# Side-chain replacements in a minibinder against a Maricaulis STAS domain-containing protein

The site on this target, a STAS domain-containing protein from Maricaulis, posed a problem of mixed chemistry. Its largely helical surface set nonpolar side chains beside acidic and basic ones, so a binder had to cover greasy patches without stranding the neighbouring charges away from water.

Target sequence: MHRATDVEKSVTRVRFTGVWTMDEFEPNKAMLAELESAAPACVEYDLTNVPAINSAGIGMLILANDRFSKAGIAFQITGATGAVAQILDVAKIRDLITIV

Starting 93-residue minibinder: SLNASFFAKTPAGKRFLRKLRKFVDKVMDDDDYSTDETAYEFVYVAYDYAKFVRKFVKDEKDVKLLDELFENAKKELKELKERLKKIKARRKQ

Computed backbone of the complex, before any changes:
Amino acid sequence: MHRATDVEKSVTRVRFTGVWTMDEFEPNKAMLAELESAAPACVEYDLTNVPAINSAGIGMLILANDRFSKAGIAFQITGATGAVAQILDVAKIRDLITIV
Amino acid sequence: SLNASFFAKTPAGKRFLRKLRKFVDKVMDDDDYSTDETAYEFVYVAYDYAKFVRKFVKDEKDVKLLDELFENAKKELKELKERLKKIKARRKQ
Repeated sequence: MHRATDVEKSVTRVRFTGVWTMDEFEPNKAMLAELESAAPACVEYDLTNVPAINSAGIGMLILANDRFSKAGIAFQITGATGAVAQILDVAKIRDLITIV
Repeated sequence: SLNASFFAKTPAGKRFLRKLRKFVDKVMDDDDYSTDETAYEFVYVAYDYAKFVRKFVKDEKDVKLLDELFENAKKELKELKERLKKIKARRKQ
């Protein structure tokens, strides 16, 4: 009889507040490095308090997805509503990233 | 992966994802990029992504919304380009 003990890693939830602008790229780069180093089983971006996302925001999501995919970290988006949800749908982000 | 298979199922989608990944790696791994240069490159990534996705969207309402995202990216690129010009001008003084 084979026995294995696995401990499932926790989900790391990142809650964002405010509009995602092009000025957020340097903080985002630093944050990704920290998340990759921590190597959680899953990273969740909570967009509940994000009223708008533009092209810069789409770029940051694409970047995050690529980095987490390479690190073997699951990635999902939650809390998108209104205009943000519409933009994510139109840009086919659901084809790249799980949106819960 | 579920919906990422849309891009992964076609040769064109696979080539685009490969090009995108190489581009992201260059920008993220190059310590010489300033904050504004990094921002420019990632807005360009979004621009290029929207341009690629647009080829596969048929619903006219969705095309219109995607074109608005596309125009926003062009506006941000113009703004970032102007910031970069100011920085370069000061360094030449």

Every structure and binding outcome described here was computed, not measured. A script chose the replacements, and each candidate was built on and compared with the best design so far, called the template.

## Candidate 1: A39L

A39L was predicted to be detrimental to binding relative to the starting design. A39, in the binder's second helix, had rested against target F25. Leucine could not be placed with confidence, so its contacts were unknown, though the larger side chain may have lacked room. The starting design remained the template.

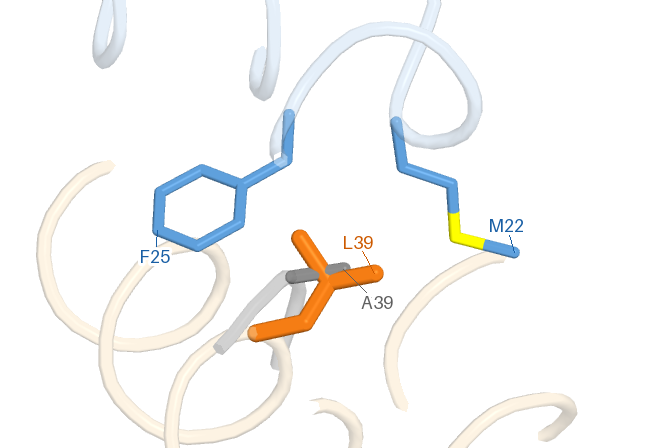
A39L beside target M22 and F25, with the old side chain in gray, the new one in orange and target residues in blue. Only one of the repeated predictions is pictured each time, with dashes for its possible hydrogen bonds; the discussion ignores those that don't recur across predictions.

## Candidate 2: T35Q

In the model, T35Q made the binder stickier toward the target. Threonine, in the second helix, had only grazed target E26, whereas glutamine lay against it, probably because the longer polar side chain could span the gap. Binder F6 also gained a backbone hydrogen bond to target D95, while binder V43 left target F25. T35Q was carried forward.

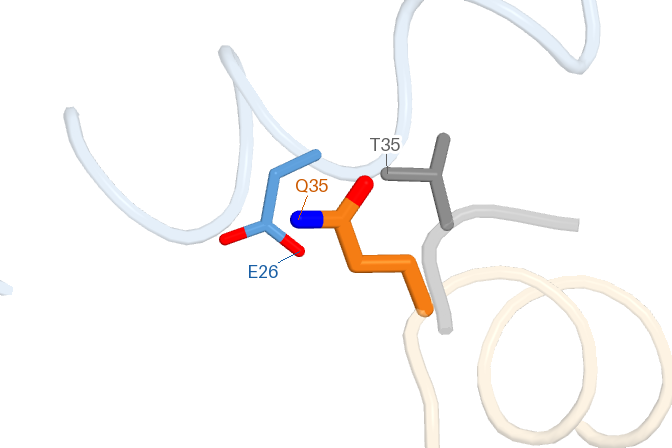
T35Q with target E26.

## Candidate 3: V24S, V43T and V45I

The V24S, V43T and V45I variant was predicted to engage the target about as strongly as the template did. In the first helix, S24 traded contact with target D66 for L63 and hydrogen-bonded to R67. In the second, I45 added target G59 to its contact with I62, but T43 loosened from target A56. Binder F6 and F7 also lost interactions with target D95, so gains and losses may have cancelled. The template was retained.

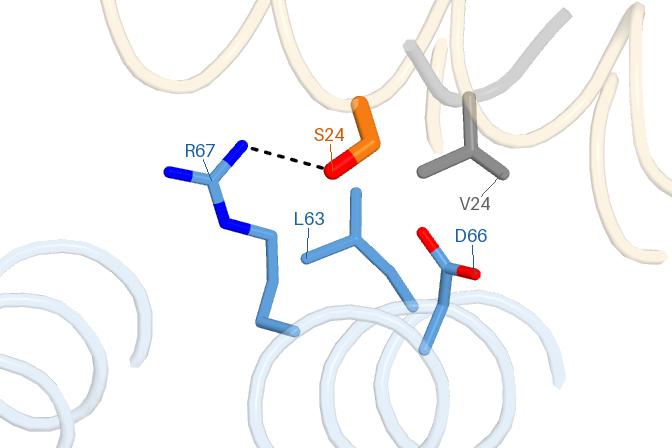
V24S with target L63, D66 and R67.

## Candidate 4: A4G, V24S, F42Y and V43T

With A4G, V24S, F42Y and V43T, predicted binding improved. Y42, in the second helix, gave up target F25 but kept L63 and reached M22, A56 and M60. Binder S24 hydrogen-bonded to target D66, which a valine side chain cannot do. Binder G4 and T43 made little or no contact. Candidate 3 had shared V24S and V43T without benefit, so the tyrosine's wider reach was a plausible contributor, though it was never isolated. All four replacements entered the template.

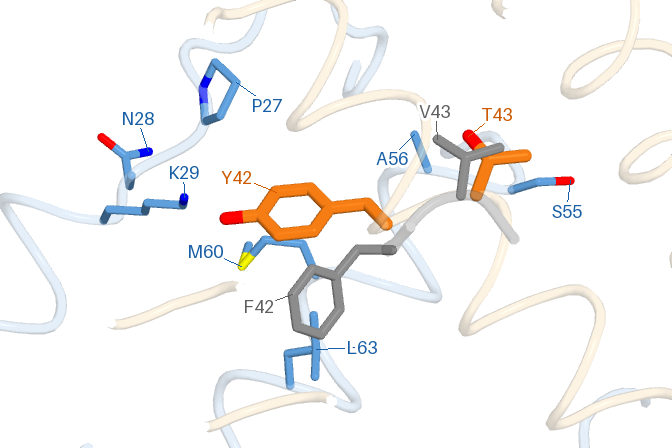
F42Y and V43T with target P27, N28, K29, S55, A56, M60 and L63.

## Candidate 5: N3Y, S24W and E76Y

With N3Y, S24W and E76Y in place, the binder was predicted to underperform the template by a wide margin. W24 spread over target L32, L63 and R67 but forfeited the hydrogen bond to D66, and binder D29 lost its salt bridge to target R67. The bulky ring may have disturbed this charged patch. Binder Y76, now against target A56, could also have contributed, while binder Y3 found no lasting partner. The set was dropped.

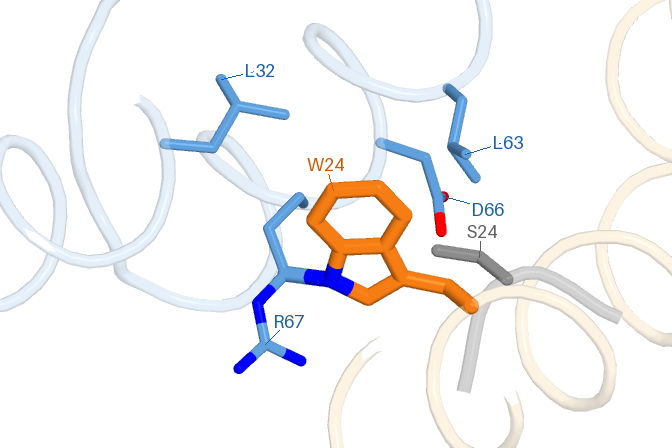
S24W with target L32, L63, D66 and R67.

## Candidate 6: L20A, M28G, Q35E and L66M

L20A, M28G, Q35E and L66M were expected to weaken the complex greatly. In the first helix, L20 had covered target I62 and D66, and M28 had covered target K29, L32 and R67. Their small successors scarcely reached the surface, and glycine also tends to destabilize helices. Binder E35 put an acid against target E26, while binder M66 added target A91. Lost packing and charge repulsion were both possible causes, and nothing was kept.

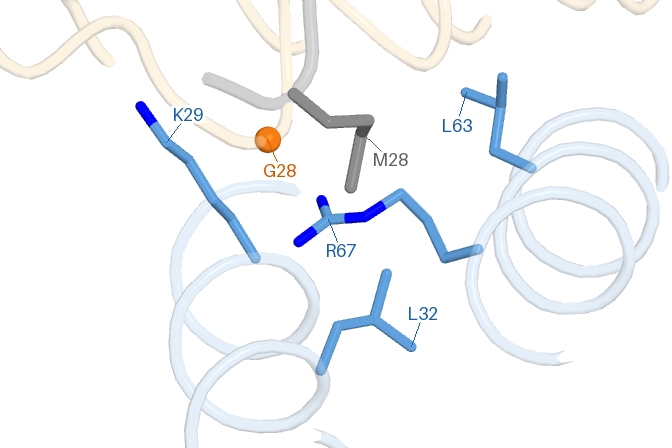
M28G with target K29, L32, L63 and R67.

## Candidate 7: N3L, A46P, V53I and L66M

N3L, A46P, V53I and L66M were predicted to be highly detrimental to binding. Binder A46 had sat against target S55 and I58, whereas proline met S55 and G59. Lacking a backbone amide hydrogen, proline may have distorted the second helix. The other changes looked milder: L3 stayed free, I53 still met target K92, and M66 again added target A91. The template stood.

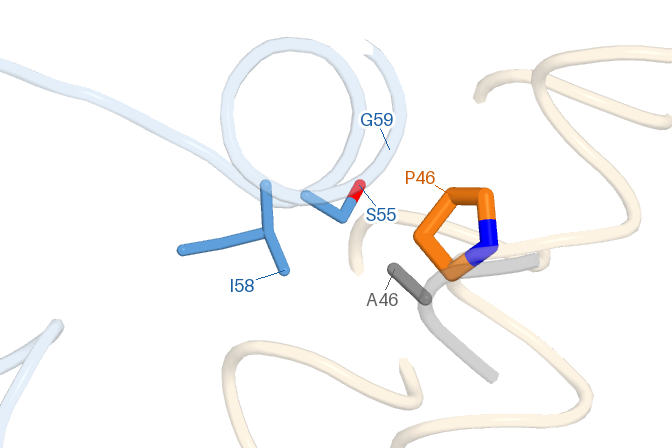
A46P with target S55, I58 and G59.

## Candidate 8: N3S

N3S left the modelled binder about as sticky toward the target as before. Asparagine, in the binder's opening loop, had no stable contact, and serine only brushed target D95. Exchanging small polar residues at the periphery apparently mattered little, and the candidate was set aside.

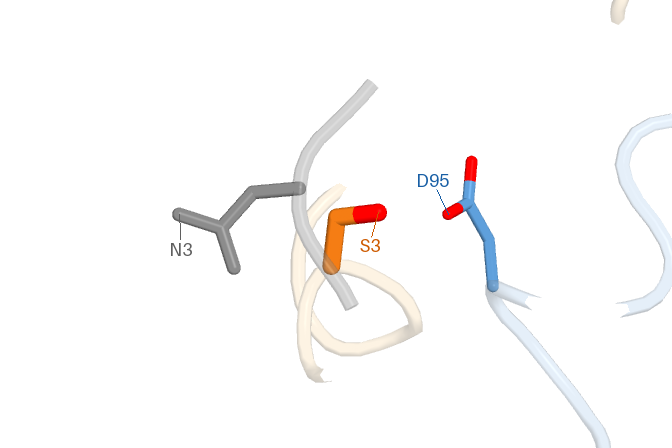
N3S with target D95.

## Candidate 9: A46G

The A46G variant was predicted to engage the target far less strongly than the template did. Without the methyl group, the position lost target I58 and only skimmed S55 and G59. Alanine probably both filled a small space and steadied the helix, a reading that also fitted the proline candidate. A46 was retained.

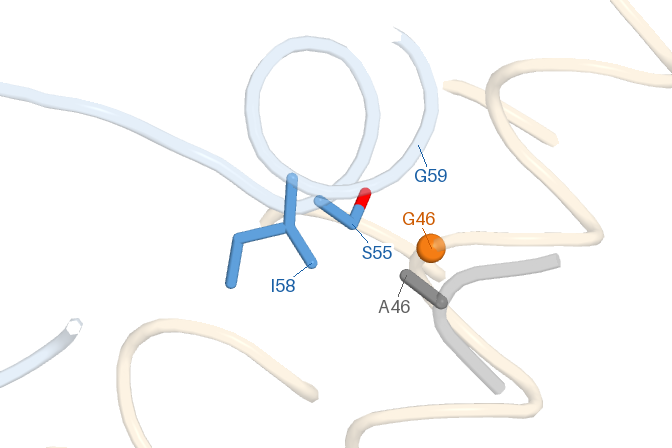
A46G with target S55, I58 and G59.

## Candidate 10: L20F, L66A and R83V

With L20F, L66A and R83V, computed binding suffered badly. Binder F20 kept target I62 and D66 and added L63, but its neighbour R21 stopped packing against target D66. In the third helix, A66 nearly lost target V90, and V83 gave up a faint contact with target D23. Crowding by the ring or thinner cover over V90 could have been responsible. None was adopted.

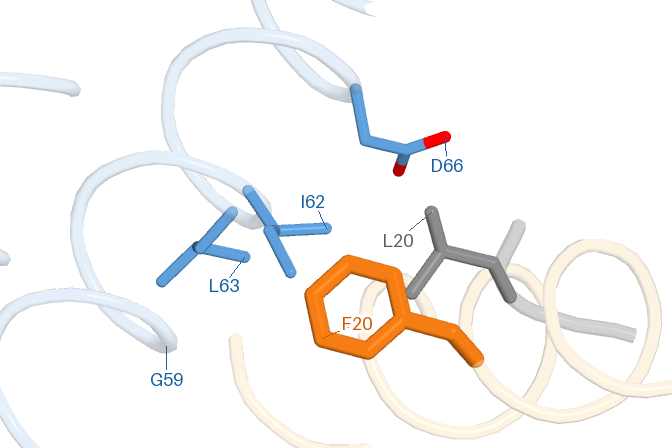
L20F with target G59, I62, L63 and D66.

## Candidate 11: N3S, T43V and E76D

Carrying N3S, T43V and E76D, the binder fell short of the template in the prediction. Binder V43 settled against target F25 and A56, while D76, in the third helix, met target M22 and hydrogen-bonded to S55. Binder S3 stayed free. The local gains did not explain the result, although binder Q35, A39 and Y42 all lost interactions with target M22. The template was unchanged.

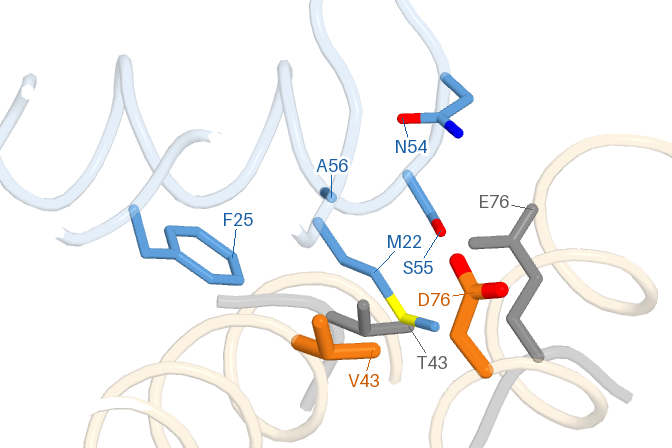
E76D and T43V with target M22, F25, N54, S55 and A56.

## Candidate 12: F7A, M28A and L69F

F7A, M28A and L69F were expected to weaken the complex. Binder A7 lost the ring's contacts with target D95 and L96, and binder A28 lost target K29 and L32, hardly reaching R67. F69, in the third helix, extended from target I87 to S55 and I58, but apparently could not offset the two truncations. The candidate was discarded.

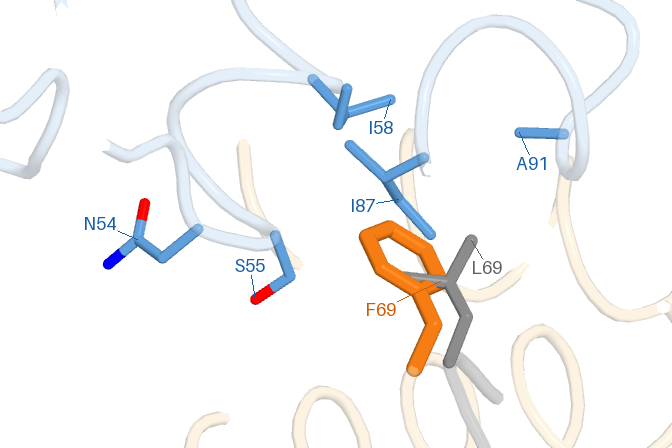
L69F with target N54, S55, I58, I87 and A91.

## Candidate 13: R21K

R21K was predicted to be detrimental relative to the template. Arginine, in the first helix, had formed a salt bridge with target D66. Lysine lost that bridge and held its positive charge near target K70. Charge alone seemed insufficient without arginine's reach and broad hydrogen-bonding group, and R21 stayed.

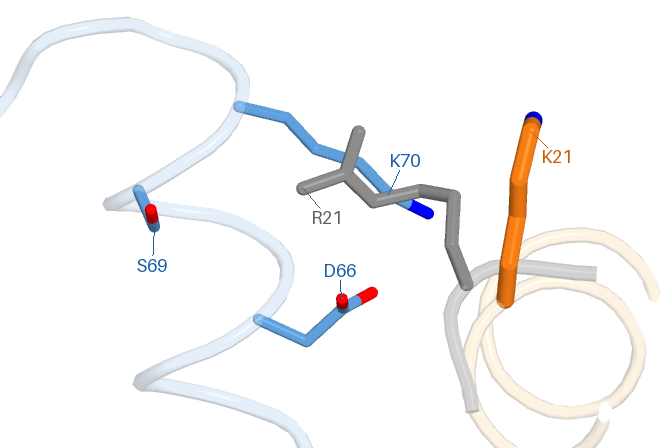
R21K with target D66, S69 and K70.

## Candidate 14: N3S, V45I and R83F

N3S, V45I and R83F rendered the binder stickier toward the target in the model. Binder I45 touched target G59, I62 and L63 just as valine had, perhaps filling the space more fully. Binder F83 had no lasting contact, and N3S had been neutral alone. Elsewhere, binder S24 gained a hydrogen bond to target R67 and binder Y42 reached target F25, while binder D29 lost its salt bridge. V45I had also appeared in neutral candidate 3, so the cause remained unclear. All three were carried forward.

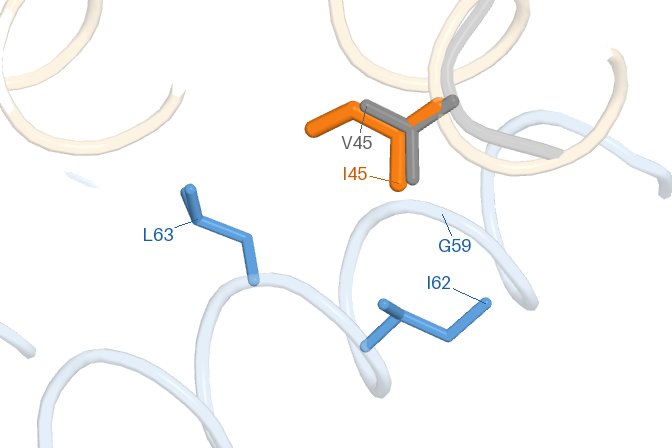
V45I with target G59, I62 and L63.

## Candidate 15: G4I, A39G and K88R

The G4I, A39G and K88R variant was predicted to engage the target less strongly than the template did. Binder I4 gained a backbone hydrogen bond with target D95 and contact with L96, while binder R88 stayed off the interface. G39 lost alanine's contact with target M22 and may have loosened the second helix, making it the likeliest cause, though an unproven one. The set was not kept.

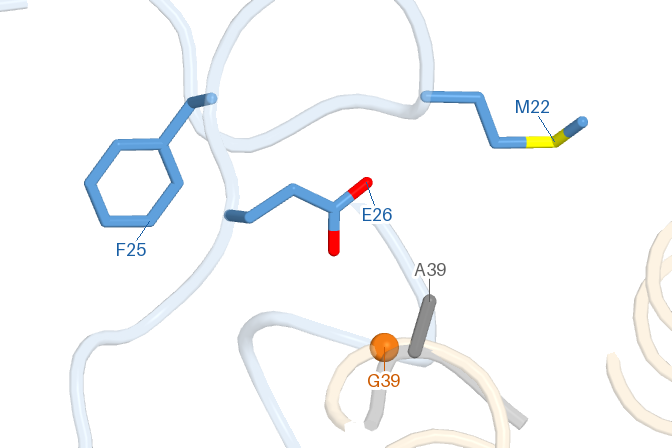
A39G with target M22, F25 and E26.

## Candidate 16: L2F, D30L, L66Y and N72D

With L2F, D30L, L66Y and N72D, predicted binding suffered. Binder Y66 lay more fully against target V90 and A91, but nearby binder D62 stopped packing against target K92. In the loop after the first helix, L30 lost a backbone hydrogen bond to target K29. Binder positions 2 and 72 made little contact before or after. Either loss might have outweighed the added packing, and the template was retained.

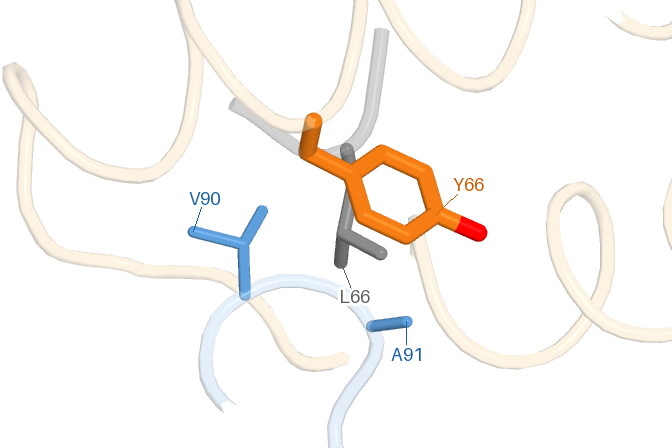
L66Y with target V90 and A91.

## The final design

Candidate 14 was the best overall and was predicted to bind far better than the starting design. It carried N3S, A4G, V24S, T35Q, F42Y, V43T, V45I and R83F.

Final sequence: SLSGSFFAKTPAGKRFLRKLRKFSDKVMDDDDYSQDETAYEYTYIAYDYAKFVRKFVKDEKDVKLLDELFENAKKELKELKEFLKKIKARRKQ

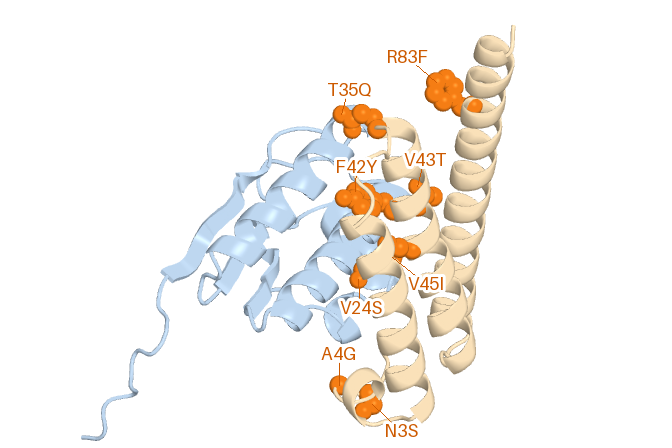
The final complex, with the target in pale blue, the binder in pale orange and side chains that differ from the start as orange spheres.

## What the predictions favoured

The binder's second helix carried the nonpolar centre of the interface, with Y42, I45, A46 and Y49 covering target F25, I58, I62, L63 and L96. The predictions favoured alanine at binder position 46, where glycine alone was very costly. They also favoured alanine over leucine at 39, and glutamine over threonine at 35, beside target E26.

At the charged patch of target D66, R67 and K70, the favoured binder offered arginine at 21, a small hydrogen-bonding serine at 24 and aspartate at 25. Of these, only the arginine was tested alone. Substantial nonpolar side chains at binder positions 7, 20 and 28 covered target L96, I62 and L32, respectively, although evidence for their value came from combined replacements.

The predictions argued against glycine or proline on the helical contact faces, lysine at binder position 21 and, less certainly, bulky rings at 20 or 24 and trimming of those nonpolar side chains. Several poorer candidates gained contacts, so added contact was a weak guide unless the existing packing and polar pairs were weighed with it.